# Changing a nanobody against a TonB family protein

The target was a TonB family protein from Pseudomonadaceae.

Target sequence: MAPSGYADTVKNKVIAQIKRPEGAVYKPPPGYKGDPNDFKRQCYIPYEITVDAQGRMLSYEIDRCGDELLDAAAERAIRQAGPFPAPPAGGAAQYTIYGTAIFIK

Starting nanobody (numbered sequentially along the chain): QVQLVESGGGLVQAGDSLRLSCAASGLNSLRYRMGWFRQAPGREREFVASIFGDGLAVYGTDSVKGRFAISRDNAKNTMYLQMNSLKPEDTAVYYCAAKRVSRSGKIEYYWGQGTQVTVSS

All structures here were predicted, and every verdict on binding was computed from their interfaces, not measured.

## Step 1: R31L + S102D + Y109I

In the binder's CDR1, R31 formed a salt bridge with target E48. In CDR3, S102 grazed target D63 and R64, and Y109 brushed target Y32.

Together, the changes were predicted to boost binding and were kept. The binder shifted, and L31 nestled against target P46, Y47, E48, E61, I62 and Y98. D102 stayed peripheral, and I109 had no lasting contact. Binder R33 gained a salt bridge with target D63, while CDR2 lost some contacts with target G99 and T100. Leucine plausibly suited the nonpolar surfaces of these strand residues, though its contribution was not isolated.

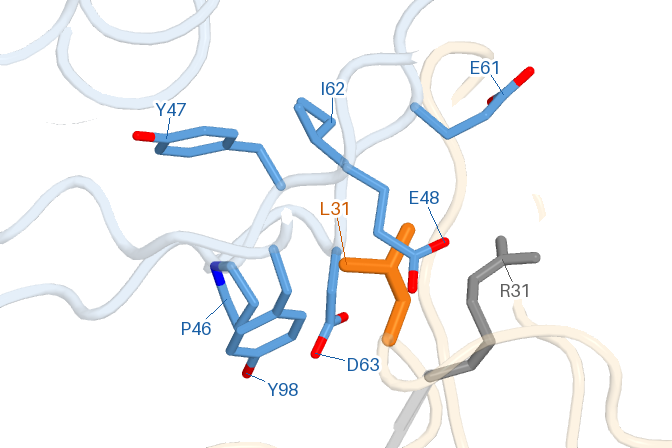
R31L beside target P46, Y47, E48, E61, I62 and Y98, with the old side chain gray, the new one orange and target residues blue. The close-ups each come from a single predicted structure, whose polar contacts are dashed; only those that persist from model to model count as bonds in the text.

## Step 2: V101I

V101 in CDR3 lay against target R64 and made backbone hydrogen bonds with D63 and R64 in that target loop.

Predicted binding was essentially unchanged, so valine stayed. I101 made the same contacts, as might be expected when the bonds come from the backbone and the extra carbon finds no new partner.

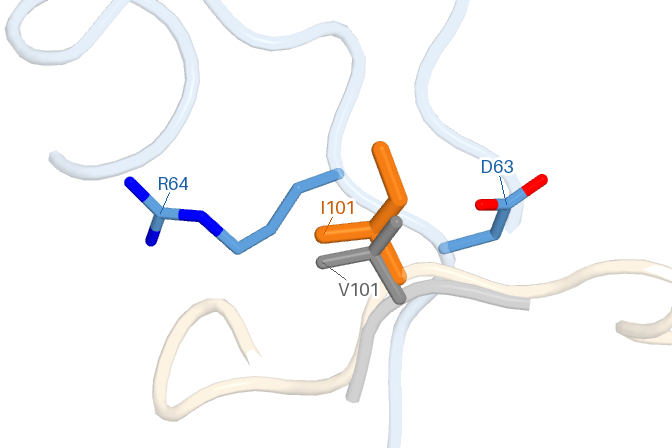
V101I near target D63 and R64, with the old binder overlaid on the new pose.

## Step 3: R103S

R103 in CDR3 stretched along target Y60, E61 and I62, hydrogen-bonded to Y60 and formed a salt bridge with E75 on a target helix.

Serine was predicted to diminish binding sharply and was dropped. The binder moved, and S103 touched only target I62. A short, neutral side chain probably could not replace arginine's reach and positive charge.

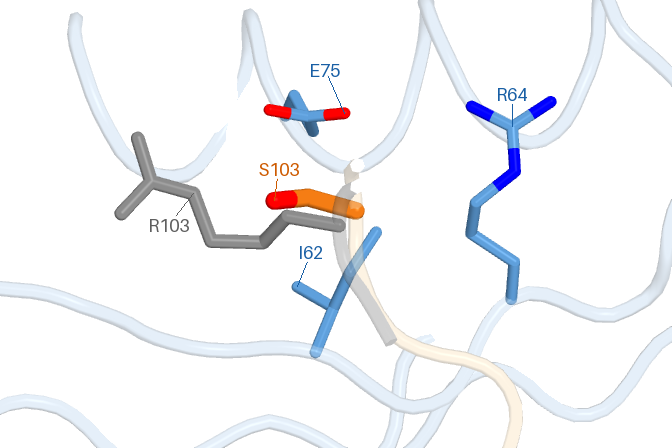
R103S near target I62, R64 and E75, with the old binder overlaid on the new pose.

## Step 4: R33E + G35L

Both positions belonged to CDR1. R33 paired with target D63, while G35 had no consistent partner.

This variant was a better predicted binder and became the best design so far. In a shifted pose, E33 formed a salt bridge with target K40, which L35 just brushed. CDR2 recovered its contacts with target G99 and T100, while binder residues 29 to 31 let go of target E48. The reversed charge may have favored this arrangement, but the leucine could also have contributed.

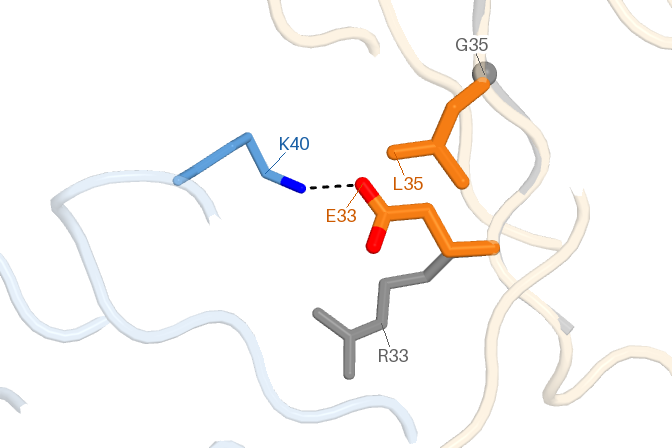
R33E + G35L near target K40, with the old binder overlaid on the new pose.

## Step 5: F52V + D102S + R103L

F52 in CDR2 rested on target Y44, P46 and T100. In CDR3, D102 skimmed target D63 and R64, and R103 bonded to target Y60 and E75.

The combination was predicted to bind far worse and was discarded. The model could not place it reliably on the target. Losing R103's charge echoed step 3, and valine offered less packing surface than phenylalanine, so more than one change may have been responsible.

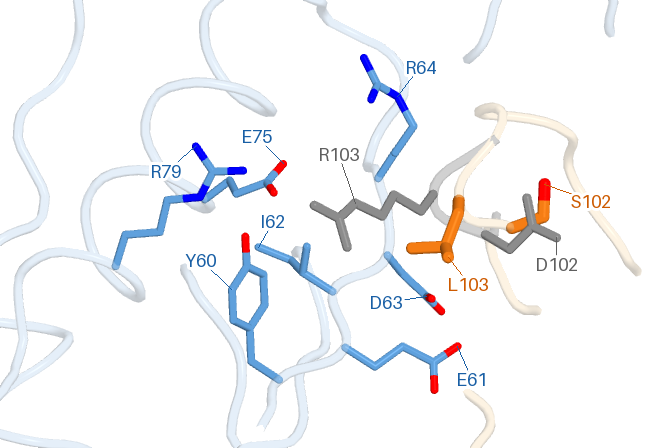
R103L + D102S near target Y60, D63, R64 and E75, with the variant overlaid on the earlier pose.

## Step 6: L31W

L31 in CDR1 now sat against target P46, Y47, E61 and D63.

Tryptophan was expected to hurt binding badly, so leucine remained. No trustworthy complex emerged. The large, rigid indole was probably too bulky for the space that leucine occupied.

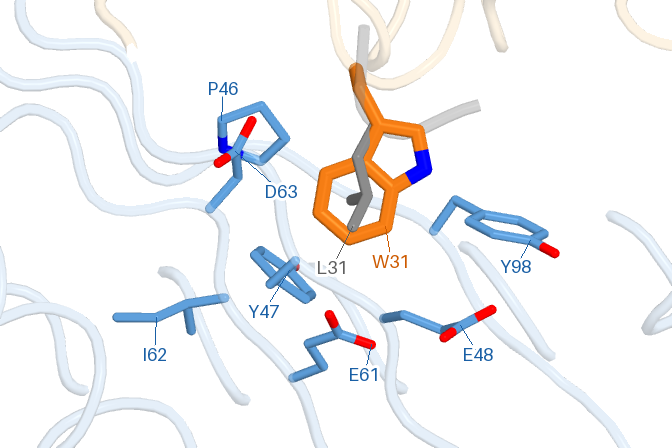
L31W beside target P46, Y47, E61 and D63.

## Step 7: L31R + V101R

L31 contacted target P46, Y47, E61 and D63, while V101 lay against target R64 and shared a backbone hydrogen bond with it.

The double-arginine variant was a much poorer predicted binder and was set aside. Its position on the target was uncertain. R31 may have sacrificed leucine's snug fit, and R101 may have been repelled by target R64.

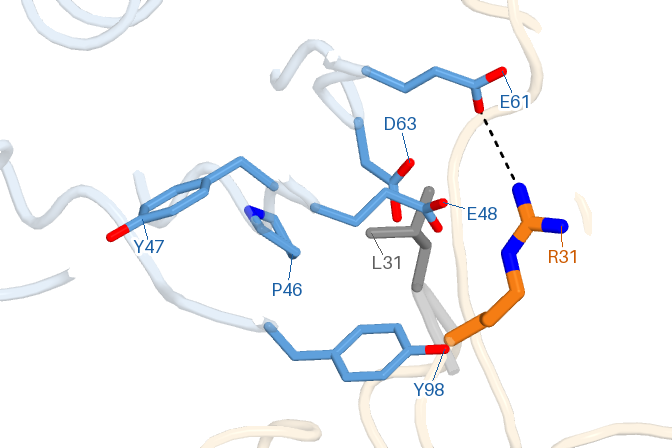
L31R beside target P46, Y47, E48, E61 and D63.

## Step 8: L31Y + S50T

Alongside the change at L31, with its contacts around target P46 and Y47, came one at S50 in CDR2, which only grazed target K40.

The pair was predicted to diminish binding greatly and was not kept. No dependable pose was found. As with tryptophan, an aromatic ring may have crowded position 31, although threonine's effect could not be separated.

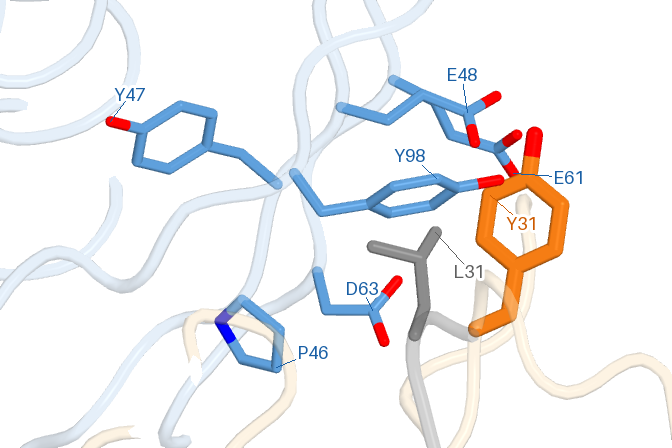
L31Y near target P46, Y47, E61 and D63, with the variant overlaid on the earlier pose.

## Step 9: R100E + I109L

In CDR3, R100 formed salt bridges with target E61 and D63, and I109 by now leaned on target Y32.

This design was predicted to bind much worse and was abandoned. Its docking was unresolved. Placing glutamate beside two target carboxylates would turn attraction into repulsion, a likelier cause than the conservative swap at 109.

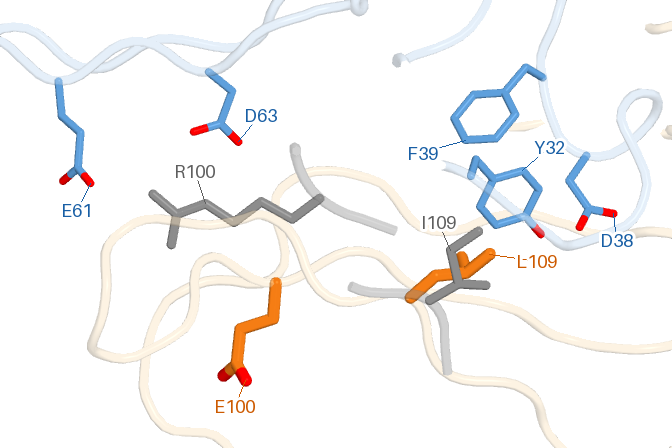
R100E + I109L near target Y32, E61 and D63, with the variant overlaid on the earlier pose.

## Step 10: L31R + L35G

These changes restored two starting CDR1 residues. L31 had been touching target P46, Y47, E61 and D63, and L35 had been brushing target K40.

The reversion was expected to hurt binding, and both leucines stayed. In a shifted pose, R31 touched target E48 and formed salt bridges with E61 and D63, but no longer reached P46 or Y47. G35 had no stable contact, and binder E33 lost its bridge to target K40. The new charge pairs apparently did not repay these losses.

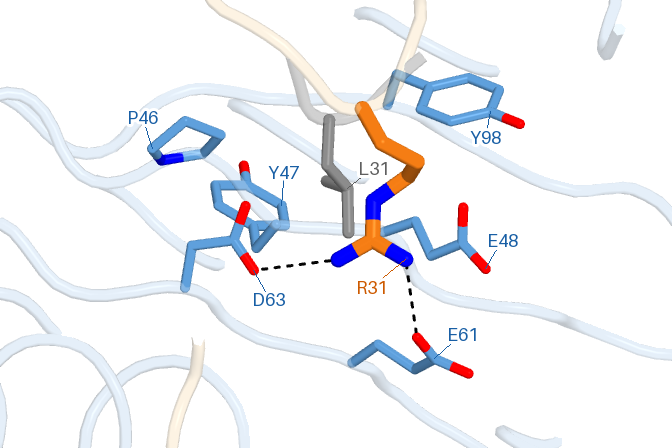
L31R beside target P46, Y47, E48, E61 and D63.

## Step 11: E33N + L56Y + R103S

E33 in CDR1 paired with target K40, and R103 in CDR3 bonded to target Y60 and E75. L56 in CDR2 covered target Y44, T100 and I102.

The result was a far poorer predicted binder and went no further. It lacked a credible binding mode. The changes removed the charges behind two salt bridges, and R103S had already been costly alone, so little could be concluded about tyrosine at 56.

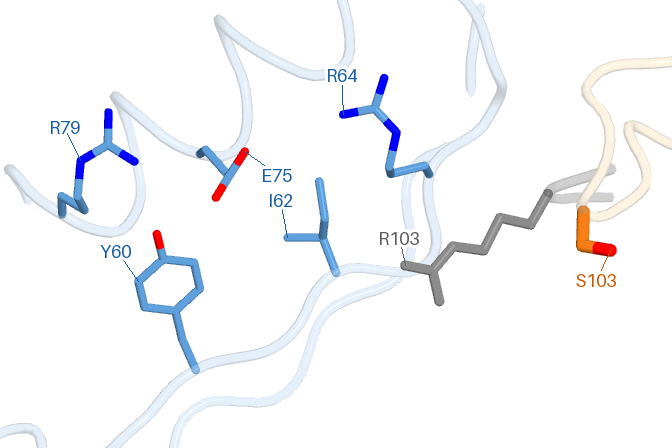
R103S near target Y60, I62 and E75.

## Step 12: S50G + D54G + I109P

In CDR2, S50 skimmed target K40, while D54 lay against target Y98 and G99 and hydrogen-bonded to T100, including its backbone. I109 in CDR3 touched target Y32.

A steep loss of binding was predicted, and the changes were rejected. The complex could not be modelled with confidence. Glycine had no side chain to replace aspartate's, and the glycines and proline may also have disturbed the binder's loop shapes.

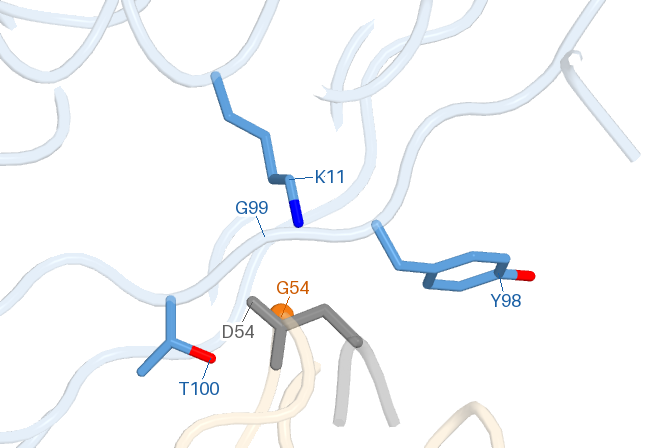
D54G near target Y98, G99 and T100, with the variant overlaid on the earlier pose.

## Step 13: V101F

V101 in CDR3 still touched only target R64, through packing and a backbone hydrogen bond.

Phenylalanine was predicted to boost binding and was carried forward. F101 kept the hydrogen bond and extended its packing to target C65 and G66. As the pose adjusted, binder E33 switched its salt bridge from target K40 to R41. The flat ring probably covered loop surface that neither valine nor isoleucine could reach.

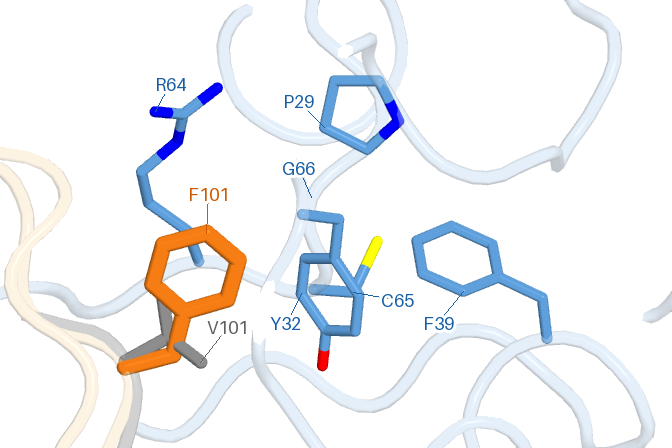
V101F beside target R64, C65 and G66.

## Step 14: S29A + L56M

S29 in CDR1 had no persistent target contact, whereas L56 in CDR2 rested on target Y44, T100 and I102.

These changes were expected to hurt binding severely and were not adopted. The model found no convincing placement. Flexible methionine may have fitted the strands less well than branched leucine, but the contacts did not explain so large an effect.

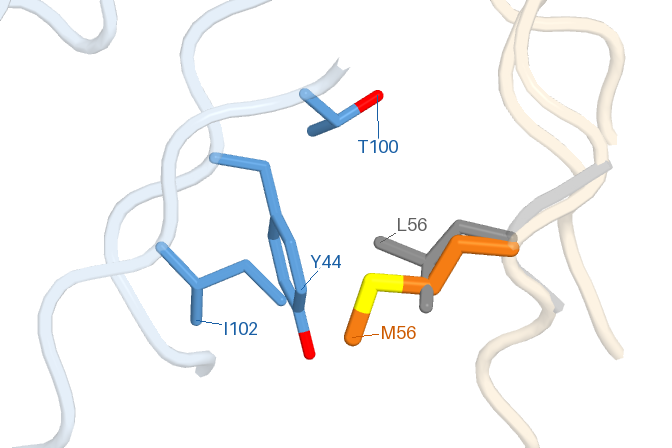
L56M near target Y44, T100 and I102, with the variant overlaid on the earlier pose.

## Step 15: F101Y + D102R

In CDR3, F101 lay along target R64, C65 and G66, and D102 lightly touched target D63 and R64.

The variant was predicted to bind far worse, leaving the best design so far in place. Both new residues kept the same local contacts, yet the binder shifted and L31 lost target P46, Y47 and E61. The added hydroxyl or the positive charge near target R64 might have caused that movement, but the local contacts did not reveal which.

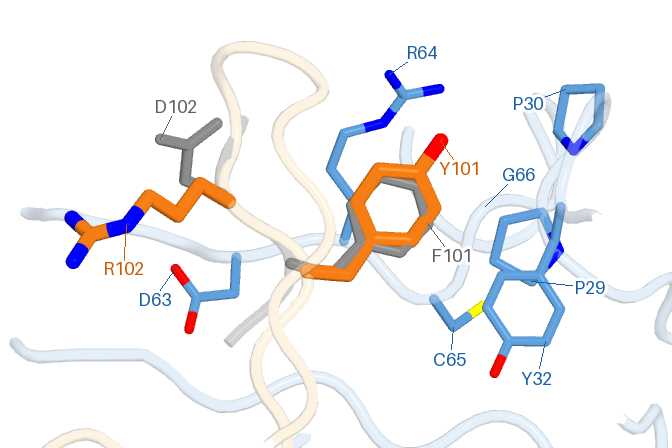
F101Y + D102R near target D63, R64, C65 and G66.

## Step 16: E33Q + D54E

E33 in CDR1 formed a salt bridge with target R41. D54 in CDR2 touched target Y98 and G99 and hydrogen-bonded to T100.

The pair was predicted to diminish binding heavily and was discarded. No reliable pose remained. Glutamine removed the charge facing target R41, and glutamate's extra carbon may have misaligned the hydrogen bonds at 54.

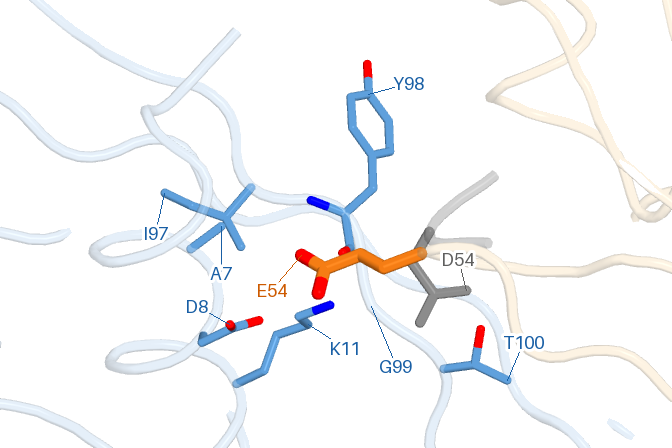
D54E near target Y98, G99 and T100, with the variant overlaid on the earlier pose.

## The final design

The best design overall came from step 13 and carried R31L + R33E + G35L + V101F + S102D + Y109I. It was predicted to bind far better than the starting nanobody, with a confidently modelled interface.

Final sequence: QVQLVESGGGLVQAGDSLRLSCAASGLNSLLYEMLWFRQAPGREREFVASIFGDGLAVYGTDSVKGRFAISRDNAKNTMYLQMNSLKPEDTAVYYCAAKRFDRSGKIEIYWGQGTQVTVSS

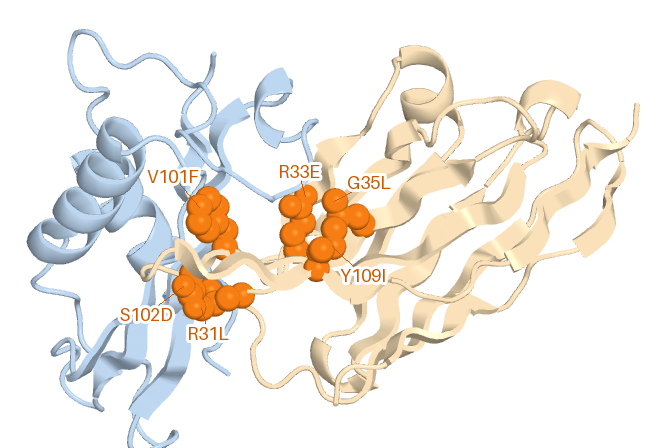
The whole final complex, with the target pale blue, the binder pale orange and side chains that differ from the start as orange spheres.

## What this target wants from a binder

On the target's strands, the predictions favored well-fitted nonpolar side chains: binder L31 against target P46 and Y47, and binder F52 and L56 around target Y44 and T100. A short polar residue, binder D54, supplied hydrogen bonds to target T100. Along the target's R64 to G66 loop, they favored phenylalanine at binder position 101, combining ring packing with a backbone hydrogen bond.

They also favored matched charges: binder R100 facing target E61 and D63, binder R103 facing target E75, and binder E33 facing target K40 or R41.

Single changes gave the firmest evidence, supporting F101 and R103 and warning against tryptophan at 31. Combined changes suggested also avoiding tyrosine or arginine at 31, arginine at 101 or 102, the loss of those matched charges, and any shortening or lengthening of D54.